A binder for this site on phosphoglycolate phosphatase from Acidobacteriota faced a problem of mixed chemistry. The surface is largely helical, with small hydrophobic patches among charged side chains, and covering it means compensating polar groups for the water they lose.

The target sequence was: MRLVLFDIDGTLLSCGRQVGEMFLAALEEVYQRPCAIDGYSFAGKTDPQIVLDLLTAAGLERPAILERLPRMQQLYLGWLEERLDPERMRLLPGVREVLGRLASRRDLQLGLLTGNWRRGAMAKLGRFGLESHFPFGAFGDDGVDRPSLLPVALDRAERVSGRRFRAEETVIVGDSLLDVACGRAHGVPVLAVATGFTSGDALASGGASWVVENLLAAESLLSSHAA

The starting design, a 90-residue minibinder, was: DDSFLLSFLFSKDFIRLLDAFQKFFPNFVIFDEDGDLGFYYYDKKSDETYYVKLDKDIIEELIEKAKKSPDDFLDFFLKYFKKNAKKVKR

This is the structural model for those sequences.
């Protein structure tokens, strides 16, 4: 049996600019500071990491950021749950078909490994009815630093499946250099899809175990070494 | 105690604590604070944020209660929270 951990944004779906717009609006509403995003990449970062990065750059100290973070989180997630516009979203190539086939396999355990807060992940996946494919995950709620999410995902996978997955029995499917770095930090192979903002060449140079164009191209790699 | 907290943050006990909090509190944040945990909670009804410190003894009690049942965890935490939480400036 093999564990397959999926990122969401740039891997399964795209939300366009609306999520970033709501995220920044919630930051500015709660913290009363304009946030400069010139040169800042959201790709692969956890939601709390983005908050810390942007507000530290805006001159706030960590305790001042943390004490308002739950309020910002609640505001942003409320807006996301109510306003996420499906006309500005799309599934990435092959996602519905491949997830449907993978979810029916008894030799695979599927889960999420995402920087989204859990409610945000569910809101995004819910627009496409995909949340039921993922009985567990690790989310931005579970840690600021993306590599710290993998132990959480492994523990929850063990509780759901009744078995502990080793690093060589696990694969991360993601689109960002931070997905690649997360796998490398734990000796977990990364199947990178070039469907986000990061080029295939950059993903390969970053140390991805495989780089493929999209999830259709990834499916045979996920199938070929069932334990 | 930095070495305790670092080891604890990657333990199954910490993941159990996270799961117990997440079952009841969709809008909290926990961060390390010099060997303790800082727990921040936003109450939507009052538009107030509350803070409570969880020292090592309280963390161990919470884990023990969470192992017994979700209700034991919640009863213990709510009593501790009501007694010790402070409002933070908005």
């Amino acid at each position: 049996m093999r564990l397959v951990l999926f990122d969401i944004d740039g891997t399964l779906l795209s939300c366009g600019r609306q999520v970033g717009e709501m995220f920044l609006a919630a930051l500015e509403e709660v913290y009363q500071r304009p946030c400069a995003i010139d040169g800042y990449s959201f790709a692969g970062k956890t939601d709390p990491q983005i908050v810390l990065d942007l507000l530290t750059a805006a001159g706030l100290e960590r305790p001042a950021i943390l004490e308002r973070l739950p309020r910002m989180q609640q505001l942003y997630l409320g807006w996301l749950e109510e306003r996420l516009d499906p006309e500005r979203m799309r599934l990435l190539p092959g996602v519905r078909e491949v997830l449907g086939r993978l979810a029916s396999r008894r030799d695979l355990q599927l889960g999420l490994l995402t920087g989204n807060w859990r409610r945000g992940a569910m809101a995004k996946l819910g627009r496409f009815g995909l949340e039921s494919h993922f009985p567990f995950g690790a989310f931005g709620d579970d840690g600021v630093d993306r590599p710290s999410l993998l132990p959480v995902a492994l523990d929850r996978a063990e509780r759901v499946s009744g078995r502990r997955f080793r690093a060589e029995e696990t694969v991360i499917v993601g689109d960002s250099l931070l997905d690649v770095a997360c796998g490398r930090a734990h000796g977990v192979p990364v199947l990178a899809v070039a469907t986000g903002f990061t080029s295939g060449d950059a993903l390969a140079s970053g140390g991805a175990s495989w780089v493929v164009e999209n999830l259709l191209a990834a499916e045979s790699l996920l199938s070929s070494h069932a334990a | 105690d930095d070495s305790f907290l670092l080891s604890f943050l990657f333990s199954k006990d910490f993941i159990r604590l996270l799961d117990a909090f997440q079952k009841f509190f969709p809008n909290f944040v926990i961060f390390d604070e010099d060997g303790d945990l800082g727990f921040y909670y936003y109450d939507k009804k009052s538009d107030e944020t509350y803070y409570v410190k969880l020292d090592k003894d309280i963390i161990e009690e919470l884990i023990e209660k969470a192992k017994k049942s979700p209700d034991d965890f919640l009863d213990f935490f709510l009593k501790y929270f009501k007694k010790n939480a402070k409002k933070v400036k908005r």

All structures and outcomes below were computed, and none was confirmed by experiment. In the starting model, the binder's second helix lay against target residues from D142 to R164, while its strands mainly covered target L66 to Q74. Each mutant was made from the current lead and compared with it.

The first mutation, F31M, replaced a ring on the binder's first strand that rested against target L66, L69 and V144. Predicted binding was reduced. The mutant could not be placed reliably, but a flexible methionine may have anchored the starting design less firmly.

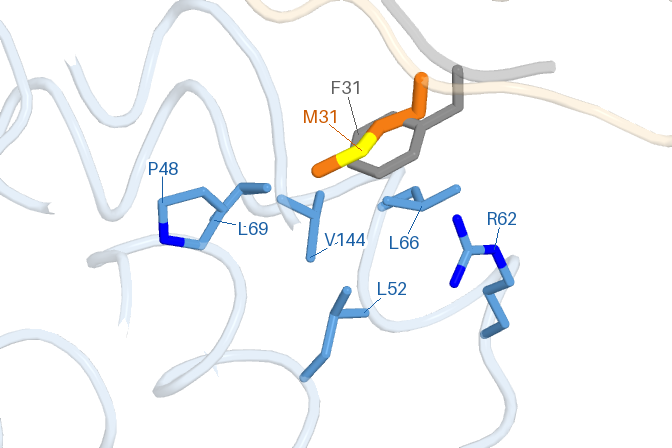
F31M near target L66, L69 and V144, with the old side chain gray, the new one orange and target residues blue. Throughout, dashed lines are the polar contacts of just the one model drawn; only those that persist from model to model count as bonds in the text.

K12S removed a second-helix lysine that formed a salt bridge with target E158 but lay near the like charge of R164. Computed binding went down. No dependable pose emerged, perhaps because the design at this stage relied on that bridge.

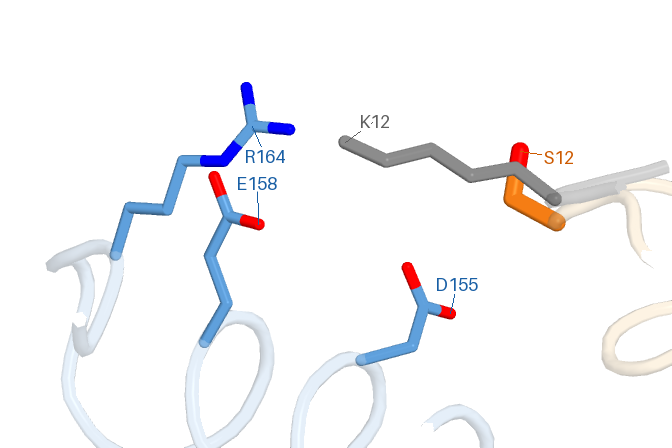
K12S with target D155, E158 and R164.

On the same helix, I15T altered an isoleucine touching target V152 and D155. Predicted binding improved greatly, and this mutant became the current lead. Threonine stayed against D155 and hydrogen-bonded to it, probably suiting the carboxylate better than a hydrocarbon could. Binder L18 also gained contact with target V152, and binder N27 replaced K44 against target Q74.

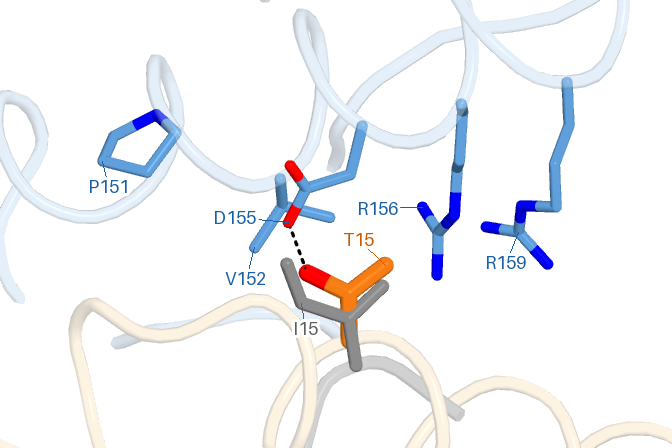
I15T with target V152 and D155.

Y42S shortened a second-strand side chain that lay across target P70, R71 and Q74. Computed binding fell sharply. The pose became uncertain, and serine was presumably too small and polar to cover this patch.

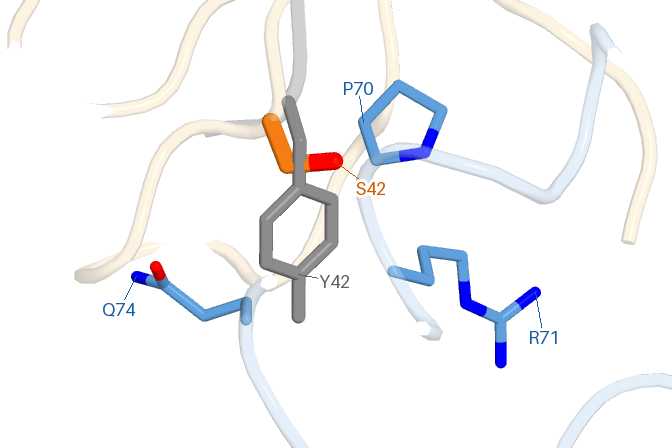
Y42S beside target P70, R71 and Q74.

In the second helix, L18H exchanged a leucine that contacted target D142 and V152. The result was a large reduction in predicted binding. No trustworthy arrangement was obtained, though a polar ring plausibly fitted poorly against the valine.

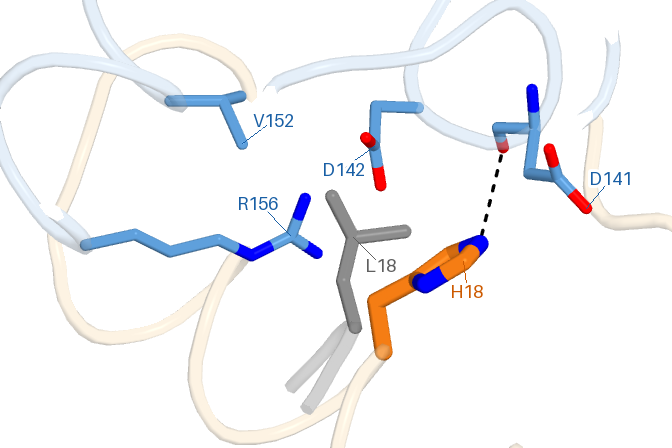
L18H among target D141, D142, V152 and R156.

D32P replaced a first-strand aspartate that only grazed target R62. Computed binding went up, and the mutation joined I15T in the current lead. Proline likewise only grazed R62, so the contacts did not explain the gain.

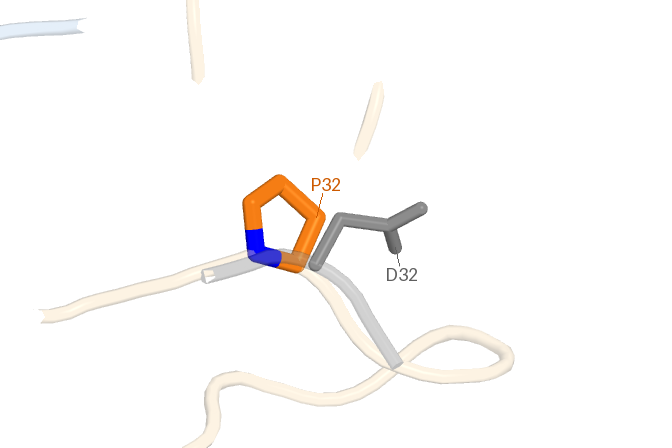
D32P, with no target residue close enough to be drawn.

Q22E put a charge on a second-helix residue that hydrogen-bonded to target D142 and R156. This reduced predicted binding. Glutamate formed a salt bridge with R156, and binder F31 reached target R62, but repulsion from the nearby D142 probably outweighed these gains.

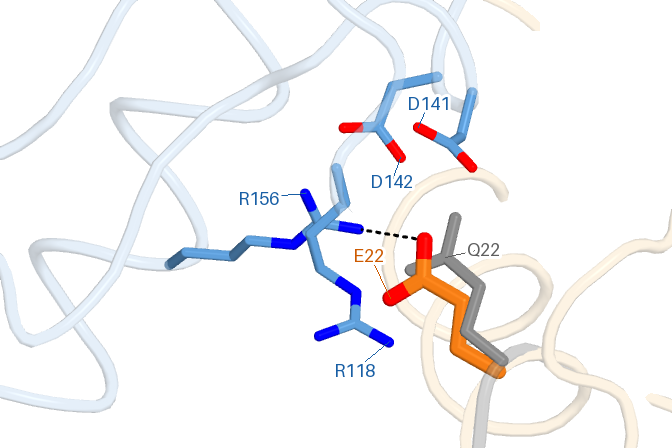
Q22E with target D142 and R156.

The next mutant combined T15V, Q22L, T49N and V88L. Binder T15 had hydrogen-bonded to target D155, and Q22 to D142 and R156; third-strand T49 had brushed target E67 and P70, and loop residue V88 had rested on E67. Computed binding dropped. V15 touched target V152 and D155, L88 kept E67, and L22 and N49 made only marginal contact. Binder L18 lost target V152, while F31 traded L69 for R62. The missing hydrogen bonds were a likely cause, although the mutations' effects could not be separated here.

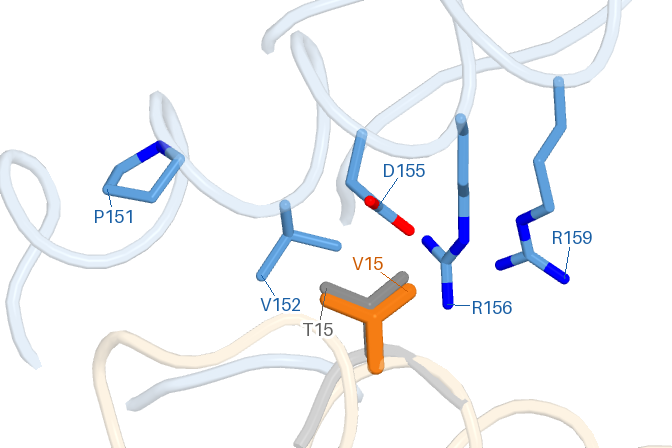
T15V near target V152 and D155.

F31M was then made in the current lead, where the ring still met target L66, L69 and V144. Predicted binding was essentially unchanged, and phenylalanine was retained. Methionine kept L66 and V144 but lost L69. The mutations acquired since the start may have made the interface more tolerant.

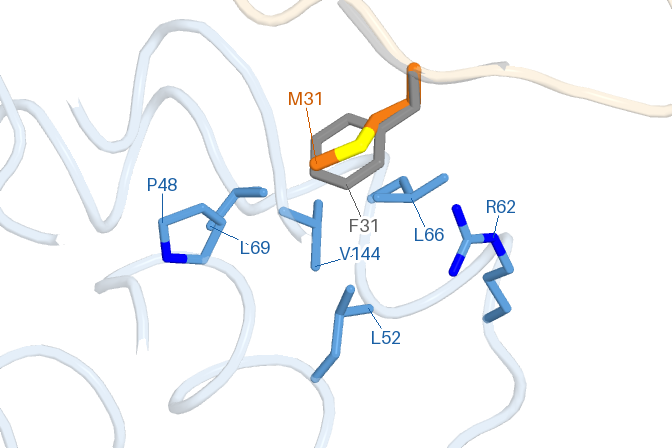
F31M beside target L66, L69 and V144.

D2N, K12S, Y42L and V88L were introduced together. Binder D2, in the first helix, had no stable partner, while K12 touched target D155 and paired with E158 near R164. Binder Y42 covered target P70, R71 and Q74, and V88 met E67. Predicted binding improved, and all four mutations passed into the current lead. Both leucines preserved their predecessors' contacts, N2 remained unengaged, S12 scarcely reached D155, and binder D47 added a backbone hydrogen bond to target R71. No single mutation could be credited, but in this combination neither the lysine's salt bridge nor the tyrosine's ring was indispensable.

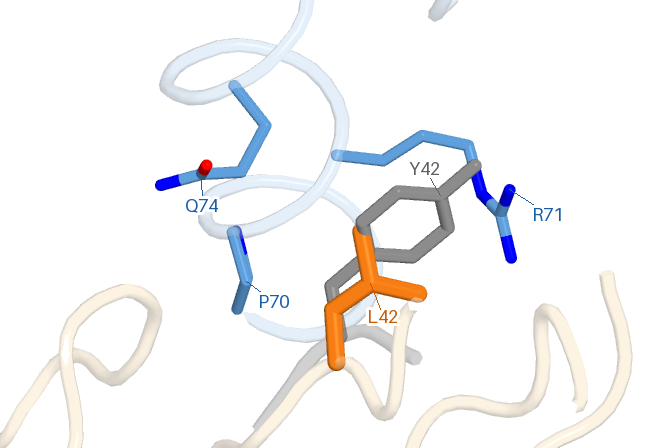
Y42L with target P70, R71 and Q74.

T15I restored the original residue in place of the threonine bonded to target D155. Computed binding went down steeply. Isoleucine lay against target V152 and D155 without a hydrogen bond, and binder L18 lost V152, suggesting that threonine also favored its neighbor's packing.

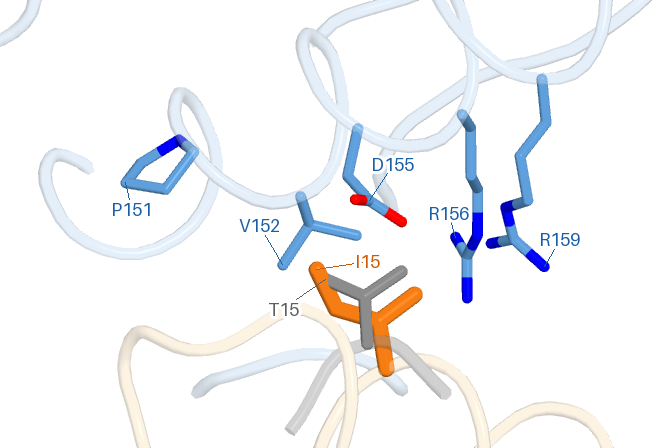
T15I beside target V152 and D155.

With Q22R, a positive charge replaced the amide that bridged target D142 and R156. Predicted binding was greatly reduced. The complex could not be modelled with confidence, but the longer arginine may have been crowded and repelled by R156.

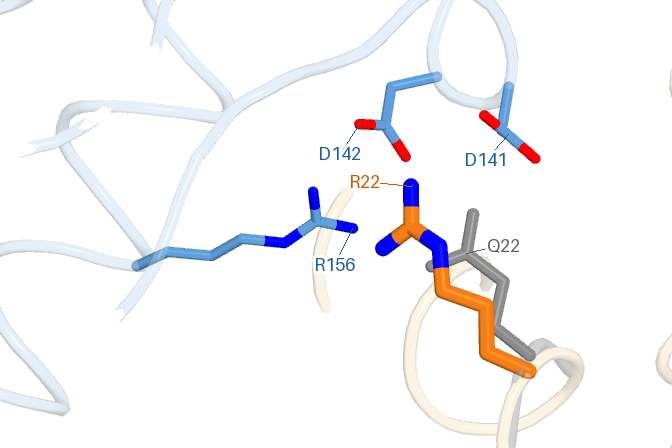
Q22R laid onto the earlier design's pose, with target D141, D142 and R156.

T15V, now made alone, swapped the hydroxyl that bonded to target D155 for a methyl group. Computed binding declined. Valine contacted target V152 and D155, and binder S12 gained a hydrogen bond to D155, but binder L18 again lost V152. Because valine closely matches threonine in shape, the comparison pointed to the hydroxyl itself, with extra bulk perhaps explaining isoleucine's larger penalty.

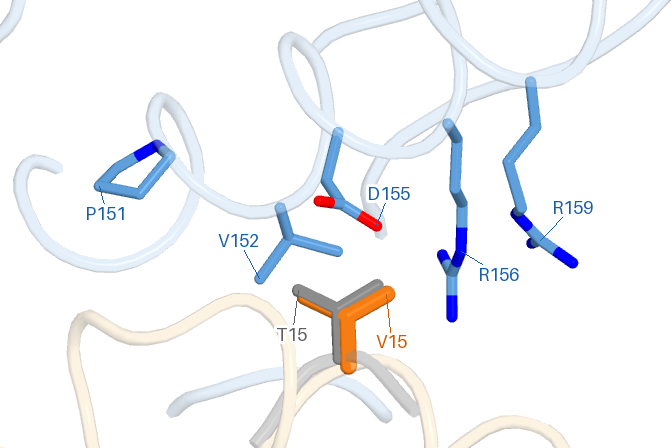
T15V with target P151, V152 and D155.

V29I enlarged a first-strand residue seated on target L69 and P70. There was no appreciable change in predicted binding, and valine stayed. Isoleucine touched the same residues, so its additional carbon apparently contributed little.

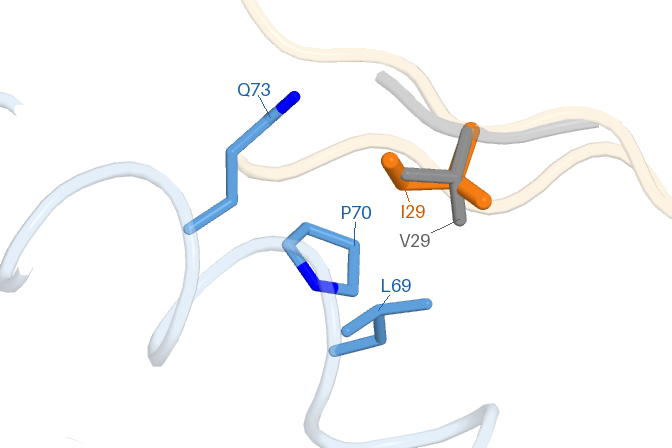
V29I near target L69, P70 and Q73.

F31M was also applied to this later background, again removing the ring from target L66, L69 and V144. Computed binding held about level, and the current lead was kept. Methionine exchanged L69 for target P48, binder P32 gained a backbone hydrogen bond to target R62, and binder E33 reached L66. These additions may simply have offset the lost ring.

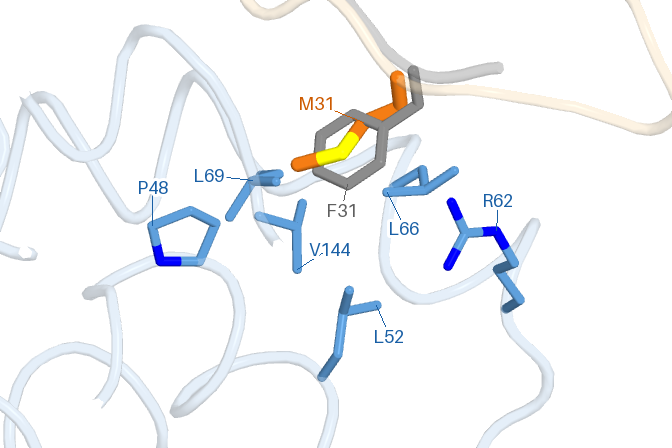
F31M among target P48, R62, L66 and V144.

The best design overall carried D2N, K12S, I15T, D32P, Y42L and V88L. Its interface was confidently modelled, and its predicted binding was greatly improved over the start.

Its sequence was: DNSFLLSFLFSSDFTRLLDAFQKFFPNFVIFPEDGDLGFYYLDKKSDETYYVKLDKDIIEELIEKAKKSPDDFLDFFLKYFKKNAKKLKR

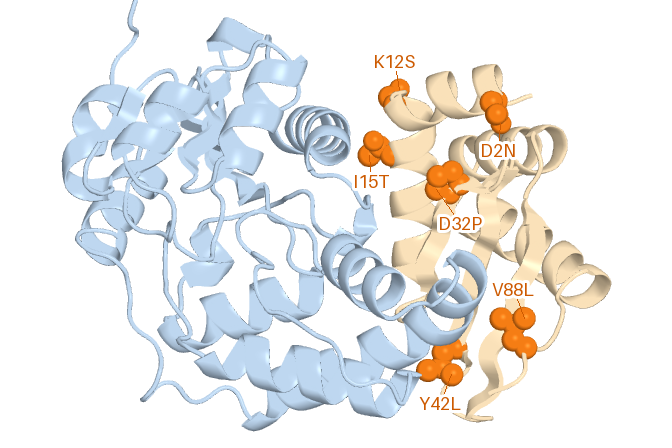
The final complex, with the target pale blue, the binder pale orange and side chains that differ from the start as orange spheres.

Taken together, the predictions favored neutral hydrogen-bonding side chains at two helical positions of the binder: threonine at 15, facing target D155, and glutamine at 22, whose amide can donate to target D142 and accept from R156. They favored nonpolar bulk elsewhere, with leucine at 18 against target V152, and leucine or tyrosine at 42 over target P70, R71 and Q74. The target patch around L66, L69 and P70 accepted valine or isoleucine at binder position 29 and phenylalanine at 31, with methionine tolerated there only in the improved designs. Proline at 32 was favored for reasons that remained unclear. Salt bridges from binder D19 to target R156 and R159, and from binder D47 to target R71, were present in both the starting and best designs but were never tested. The choices to avoid, according to the predictions, were a purely hydrocarbon side chain at 15, either charge at 22, histidine at 18 and serine at 42.